# Designing a minibinder for an Aquimarina collagen-like protein

Our target was a collagen-like protein from Aquimarina.

Target sequence: MKKIFTLLCITTFMLTSCSNDDDTDFDTIGQSFEVDNVDFIGPEFAVNIPFPAGVEVFDADVVLVYRLEEVVNGNDVWEPLPTPLIILDSGGELTYRFNFTLNDVDILLDTPDIGLVGTNFTDNQVFRIVIVPSRFAQDSKIDFSDINAVQSALKLDF

Starting binder: MSERERERERRIEEAKKKRERIKEIAEKYGLEFLGIYLMFKGEDEKDSVVKILYKENKGGEERRNRFIAPILLLPELPEEFEEYLKRR

A model of the two together, with the target as the first chain:
Amino acid sequence: MKKIFTLLCITTFMLTSCSNDDDTDFDTIGQSFEVDNVDFIGPEFAVNIPFPAGVEVFDADVVLVYRLEEVVNGNDVWEPLPTPLIILDSGGELTYRFNFTLNDVDILLDTPDIGLVGTNFTDNQVFRIVIVPSRFAQDSKIDFSDINAVQSALKLDF
Amino acid sequence: MSERERERERRIEEAKKKRERIKEIAEKYGLEFLGIYLMFKGEDEKDSVVKILYKENKGGEERRNRFIAPILLLPELPEEFEEYLKRR
């Protein structure tokens, strides 16, 4: 029973994405999915998130990752990765970073001292992942730091 | 080290120095201090911000929240945060 939100995230991941590709016109929208209950576990403190079945990422696509920072006034706040530097209650420092391939996303908790990072930042994290088609990635009118602007431009349903 | 990098290092160090006072203020108002978030934007500091992240228990529900100020107010951040908490 000590394993583990990583498997749960993969399962949730698969369920979230199964119908999207079959039901949508290939030329209309971006793709997105959410992973929740993400735990950063040692020694790497990194999470590998395969793209769900039915999601296809092409060479010129751009992947965006957002972390749920907090609920403010009844609205979720999503901060784009890489996050700015966070100076913790303990005095520790961290950022969240990501990289991706055509098959997956790695999300990394980057810190010089993991012993100073508390469970508010290692446990039960939530991320949204958005795949932006190359034609939309070149649109300078879209503010990619703002998940609501991305949602509107790509007609995503979160 | 570039001028921008030196300025950012000064802000990081200042935030570390203010940390304990900000934590004390949060606790005074029944909040759990989570951290200080520094967002550097542009070539100068006019668009950069500092955020104080905290947890509160409101109506029996645990809720995360933040206070945001221009980074140029970092020297006065503990006082600005307390004024914000008084007005909530």

All the structures and binding effects here were computed, and none was measured.

## Tyr37Arg and Arg64Gln

With Tyr37Arg and Arg64Gln, predicted binding went down relative to the starting binder, our initial template. In the binder's first strand, Tyr37 had hydrogen-bonded to target Glu79 and rested against Pro84 and Ile86. In its third strand, Arg64 had touched target Glu70 and Asn120. The variant could not be placed reliably, so we could blame neither replacement alone.

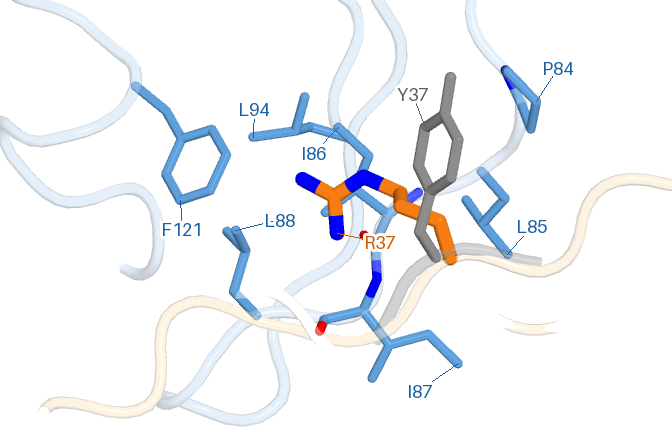
Tyr37Arg laid onto the template's pose near target Pro84 and Ile86, with the old side chain gray, the new one orange and target residues blue. Here and below, any dashes link polar atoms that lie close in one sampled model; the text follows the consensus of the predictions, so the two can differ.

## Ala15Glu and Lys23Glu

The Ala15Glu and Lys23Glu changes seemed to hurt predicted binding badly. In the binder's first helix, Ala15 had grazed target Ile87, and Lys23 had formed a salt bridge with target Asp89. No dependable complex emerged, but reversing the charge beside that aspartate plausibly turned attraction into repulsion.

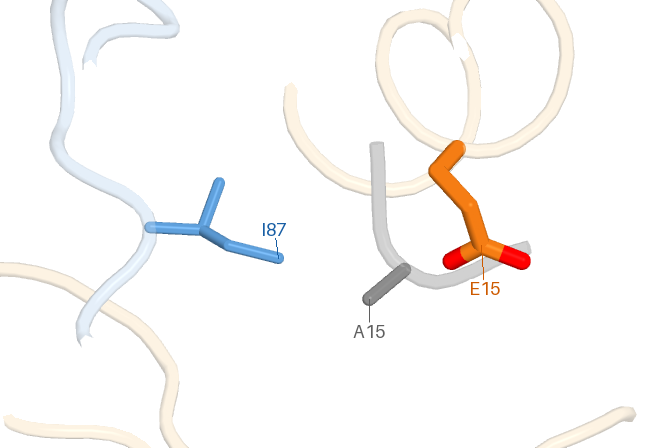
Ala15Glu laid onto the template's pose beside target Ile87.

## Glu32Arg and Phe33Tyr

The complex bearing Glu32Arg and Phe33Tyr was predicted to be far looser than the template's. In the first strand, Glu32 had hydrogen-bonded to target Asn120, and Phe33 had leaned on target Asp89. With the variant's position uncertain, contacts could not explain the loss.

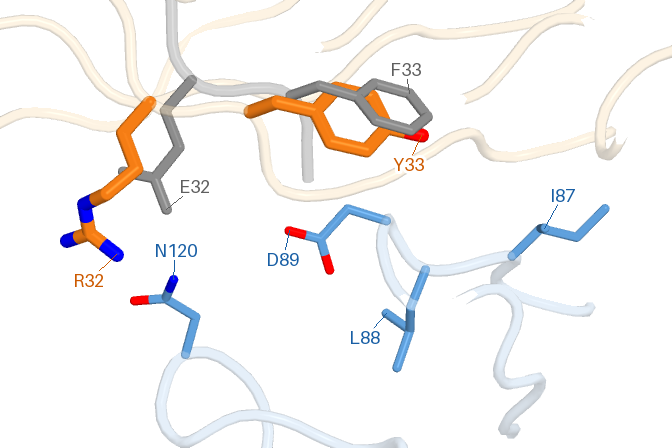
Glu32Arg and Phe33Tyr near target Asp89 and Asn120.

## Tyr37Val and Leu38Ile

What happened to predicted binding with Tyr37Val and Leu38Ile was that it went up sharply, giving us a new template. Val37 kept the first strand's packing against target Pro84 and Ile86 while giving up the hydrogen bond to Glu79. Ile38, like the leucine before it, only brushed the target. Both new side chains are beta-branched and may have steadied the strand, but the contacts did not explain the gain.

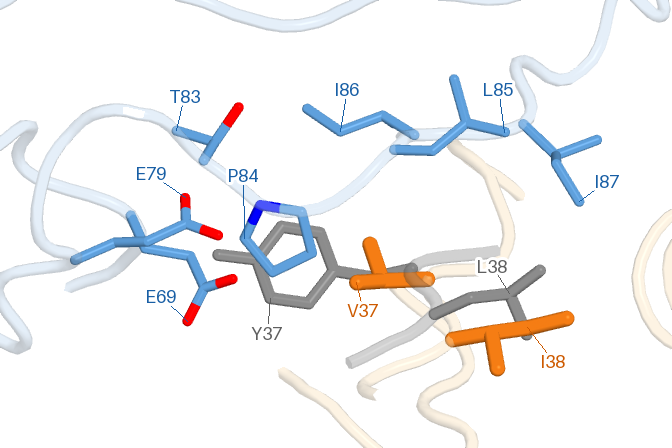
Tyr37Val and Leu38Ile near target Glu79, Pro84, Leu85 and Ile86.

## Asn65Arg

The Asn65Arg change seemed to help modelled binding, and it joined the template. Asn65, in the third strand, had scarcely reached target Glu70, whereas the longer, positive arginine formed a salt bridge with it, probably explaining the gain. Binder Arg66 also picked up a backbone hydrogen bond to Glu70 and packing against target Val77.

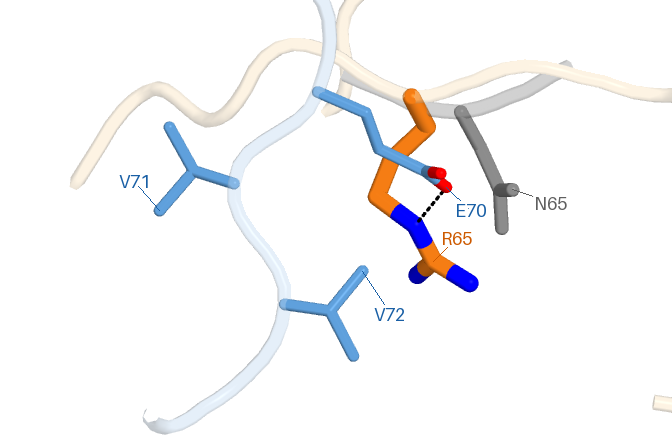
Asn65Arg beside target Glu70, Val71 and Val72.

## Glu32Arg and Arg63His

The complex bearing Glu32Arg and Arg63His was predicted to be about as tight as the template's, so the template stayed. The hydrogen bonds from binder Glu32 to target Asn120 and from third-strand Arg63 to target Asn73 disappeared, perhaps offset by new contacts nearby. This cast suspicion on Phe33Tyr in the earlier pair, although the template had since changed.

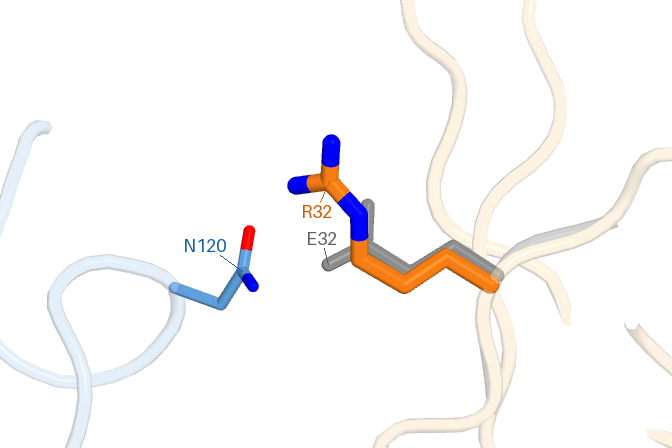
Glu32Arg beside target Asn120.

## Asp47Asn

With Asp47Asn, predicted binding stayed put, and so did the template. Neither side chain at this binder loop position made lasting contact with the target, which was probably why removing the charge mattered so little.

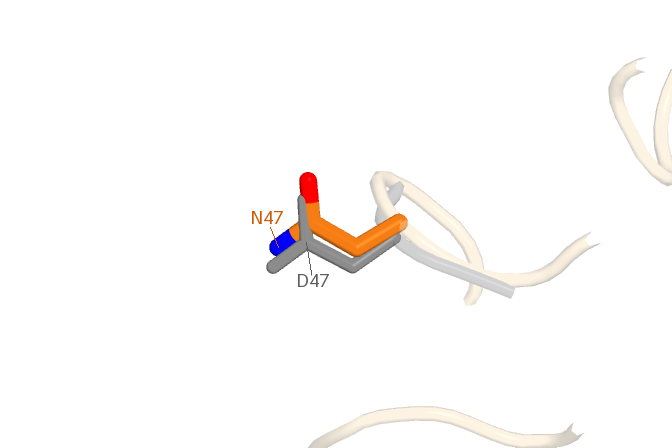
Asp47Asn, with no target residue near enough to draw.

## Val37Met and Arg64Leu

The Val37Met and Arg64Leu changes seemed to help computed binding, and both entered the template. Met37 kept the packing against target Pro84 and Ile86 and also reached Glu79. Leu64 preserved a backbone hydrogen bond with target Val71, settled against Leu68 and Glu69, and removed a positive charge from beside target Arg67. Binder Ile38 also gained backbone pairing with target Leu85. Fuller packing and less repulsion could both have contributed.

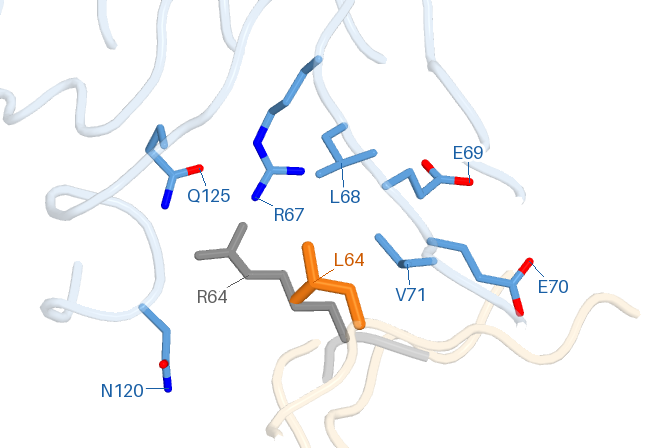
Arg64Leu among target Arg67, Leu68, Glu69 and Val71.

## Leu64Ile

The complex bearing Leu64Ile was predicted to be looser, so we kept leucine. Isoleucine only skimmed the surface, losing the packing against target Leu68 and Glu69 and the backbone bond to Val71. The two side chains are isomers, so shape probably mattered: isoleucine branches closer to the backbone.

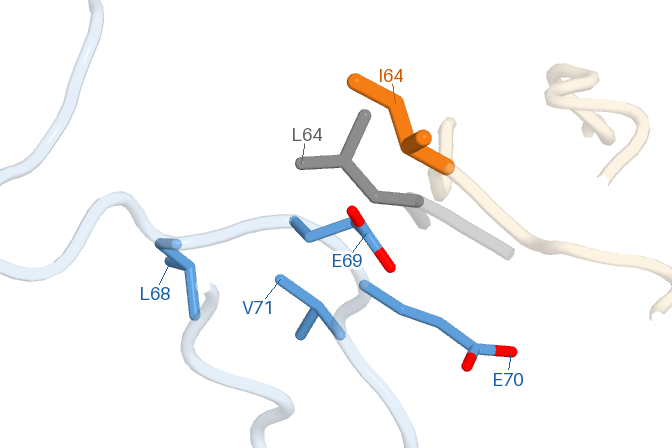
Leu64Ile beside target Leu68, Glu69 and Val71.

## Ile12Arg and Met37Ser

With Ile12Arg and Met37Ser, predicted binding went down steeply. Ile12, in the first helix, had lain against target Leu85, and Met37 against target Glu79, Pro84 and Ile86. No trustworthy arrangement remained, perhaps because a charged residue and a small polar one suited this largely nonpolar patch poorly.

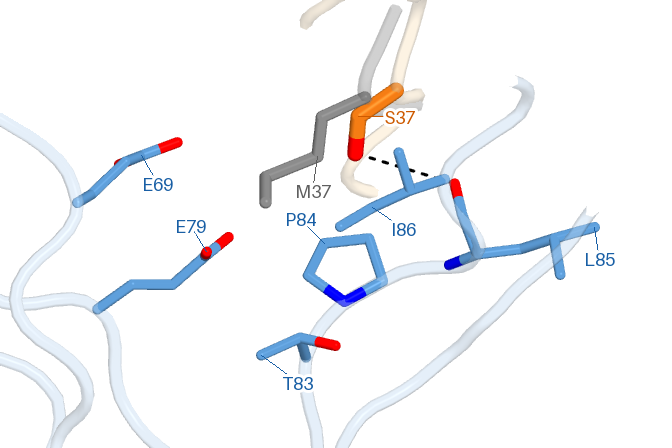
Met37Ser near target Glu79, Pro84 and Ile86.

## Phe33Asp and Ile36Leu

The Phe33Asp and Ile36Leu changes seemed to hurt modelled binding greatly. Where the first strand's phenyl ring had met target Asp89, there was now a second negative charge. Leu36 kept its backbone pairing with target Ile87, but binder Arg19 and Leu34 lost their hydrogen bonds to Asp89. Repulsion was a plausible cause, though the leucine could have contributed.

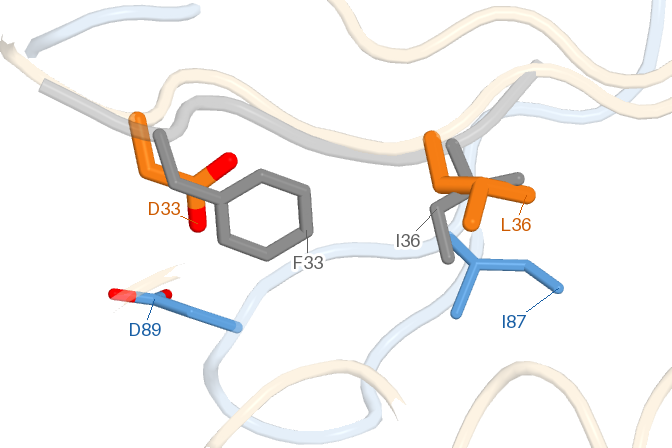
Phe33Asp and Ile36Leu near target Ile87 and Asp89.

## Arg19Tyr

The complex bearing Arg19Tyr was predicted to be much looser than the template's. From the first helix, Arg19 had stretched along target Ile87, Asp89 and Gly91 and hydrogen-bonded to the Asp89 backbone. Tyrosine still touched Asp89 but bonded to the Ile87 backbone instead. Arginine's reach and positive charge probably suited this acidic loop better.

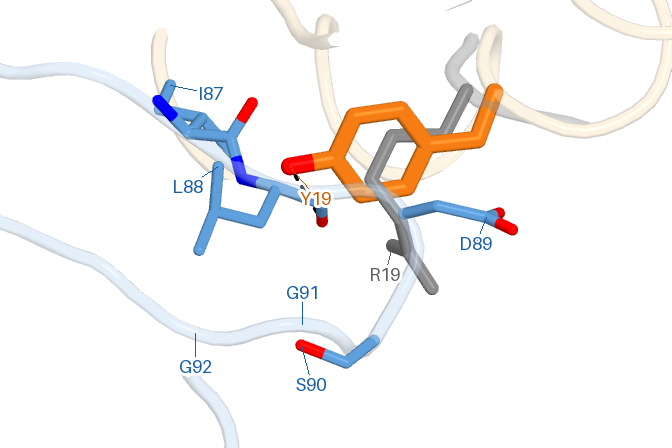
Arg19Tyr beside target Ile87, Asp89 and Gly91.

## Leu34Ile and Ile36Leu

What happened to computed binding with Leu34Ile and Ile36Leu was that it fell a long way. Both first-strand positions kept their backbone bonds, to target Asp89 and Ile87 respectively. However, position 34 no longer rested on target Asn120, and binder Lys16 and Arg19 lost packing too. Moving side-chain branches may have disturbed the fit of both strand and helix.

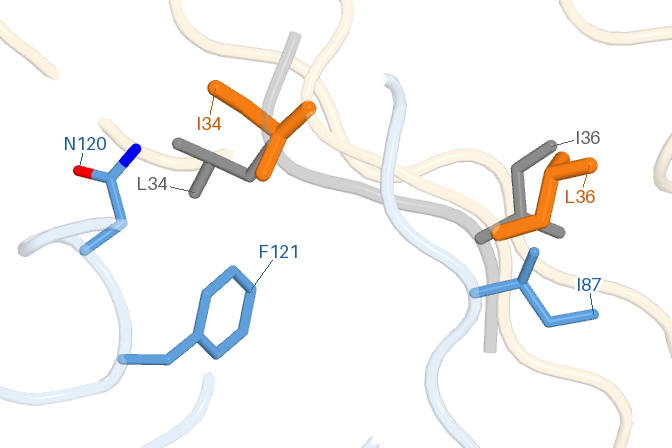
Leu34Ile and Ile36Leu near target Ile87, Asn120 and Phe121.

## Met37Leu and Leu64Arg

The Met37Leu and Leu64Arg changes seemed to hurt predicted binding. Leu37 retained target Pro84 and Ile86 but fell short of Glu79. Arg64 gave up the packing against target Leu68 and Glu69 and returned a positive charge to the neighborhood of Arg67. Either replacement could have been responsible, and neither was kept.

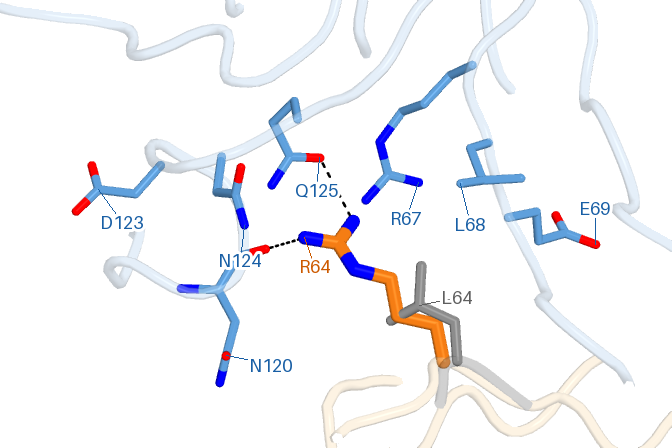
Leu64Arg near target Arg67, Leu68 and Glu69.

## Leu34Phe

The complex bearing Leu34Phe was expected to be far looser than the template's. Binder Leu34 had nestled against target Asn120 and Phe121 while its backbone paired with Asp89. The variant had no convincing placement, possibly because the larger, rigid ring did not fit there.

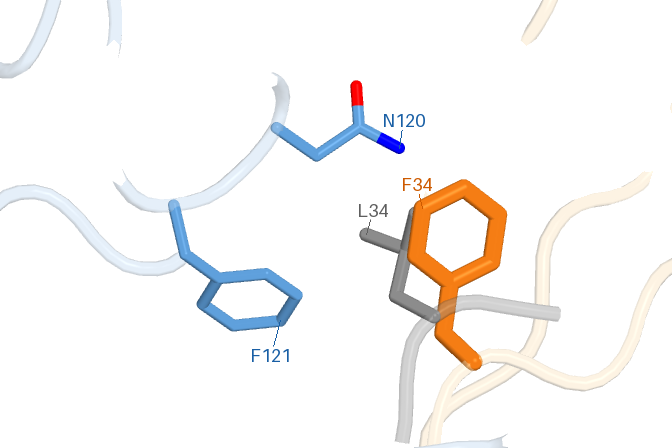
Leu34Phe beside target Asn120 and Phe121.

## Ile36Lys and Arg66Asn

With Ile36Lys and Arg66Asn, predicted binding dropped heavily. In the third strand, Arg66 had formed salt bridges with target Glu69 and Glu70, which neutral asparagine could not reproduce. Lysine put a charge where the first strand had paired with target Ile87. Both were plausible costs, but the complex was too uncertain to inspect.

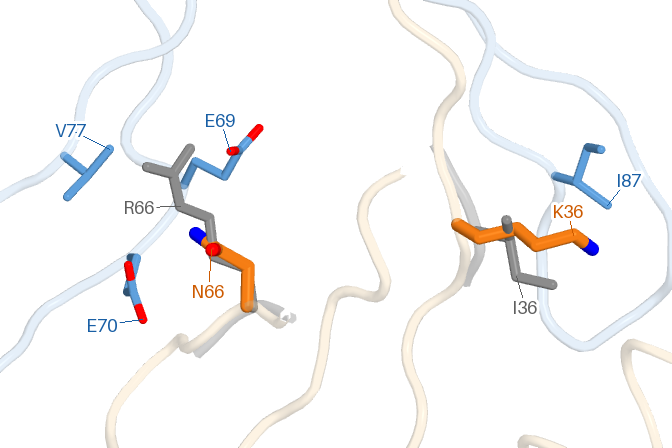
Ile36Lys and Arg66Asn laid onto the template's pose near target Glu69, Glu70, Val77 and Ile87.

## Leu34His and Arg65Lys

The Leu34His and Arg65Lys changes seemed to hurt computed binding severely, leaving no reliable binding geometry. Histidine put a polar ring where leucine had met target Asn120 and Phe121. Lysine kept the positive charge but may not have matched arginine's fit against target Glu70 and Val72.

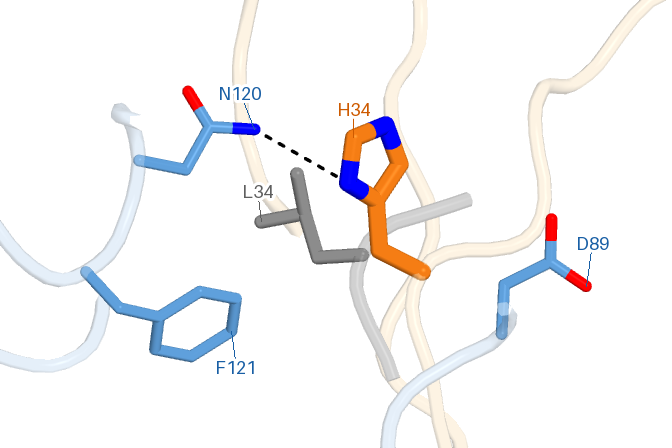
Leu34His near target Asp89, Asn120 and Phe121.

## What the predictions favored

The best design carried Tyr37Met, Leu38Ile, Arg64Leu and Asn65Arg. Its interface was modelled with confidence, and its predicted binding was far better than the starting binder's.

Final binder: MSERERERERRIEEAKKKRERIKEIAEKYGLEFLGIMIMFKGEDEKDSVVKILYKENKGGEERLRRFIAPILLLPELPEEFEEYLKRR

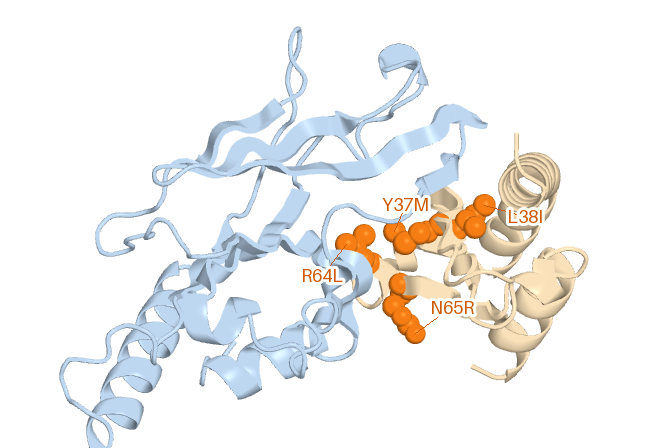
The whole final complex, with the target pale blue, the binder pale orange and side chains that differ from the start as orange spheres.

The predictions favored a binder strand whose positions 34, 36 and 38 paired with the backbones of target Asp89, Ile87 and Leu85. Nonpolar side chains of particular shapes suited this strand: Phe33, Leu34, Ile36, Met37 and Ile38, although only position 34 was varied alone. Elsewhere on the binder, Ile12 covered target Leu85, and Leu64 fitted against target Leu68 and Glu69.

Around that core, they favored positive side chains facing the target's acids: binder Lys16 at Glu93, Arg19 and Lys23 at Asp89, Lys51 at Glu69 and Glu79, and Arg65 and Arg66 around Glu70.

They argued against acids near target Asp89, a positive charge beside target Arg67, rings at binder positions 19 and 34, and isoleucine at 64. Paired replacements also cautioned against arginine or serine at 37 and against disturbing Ile36.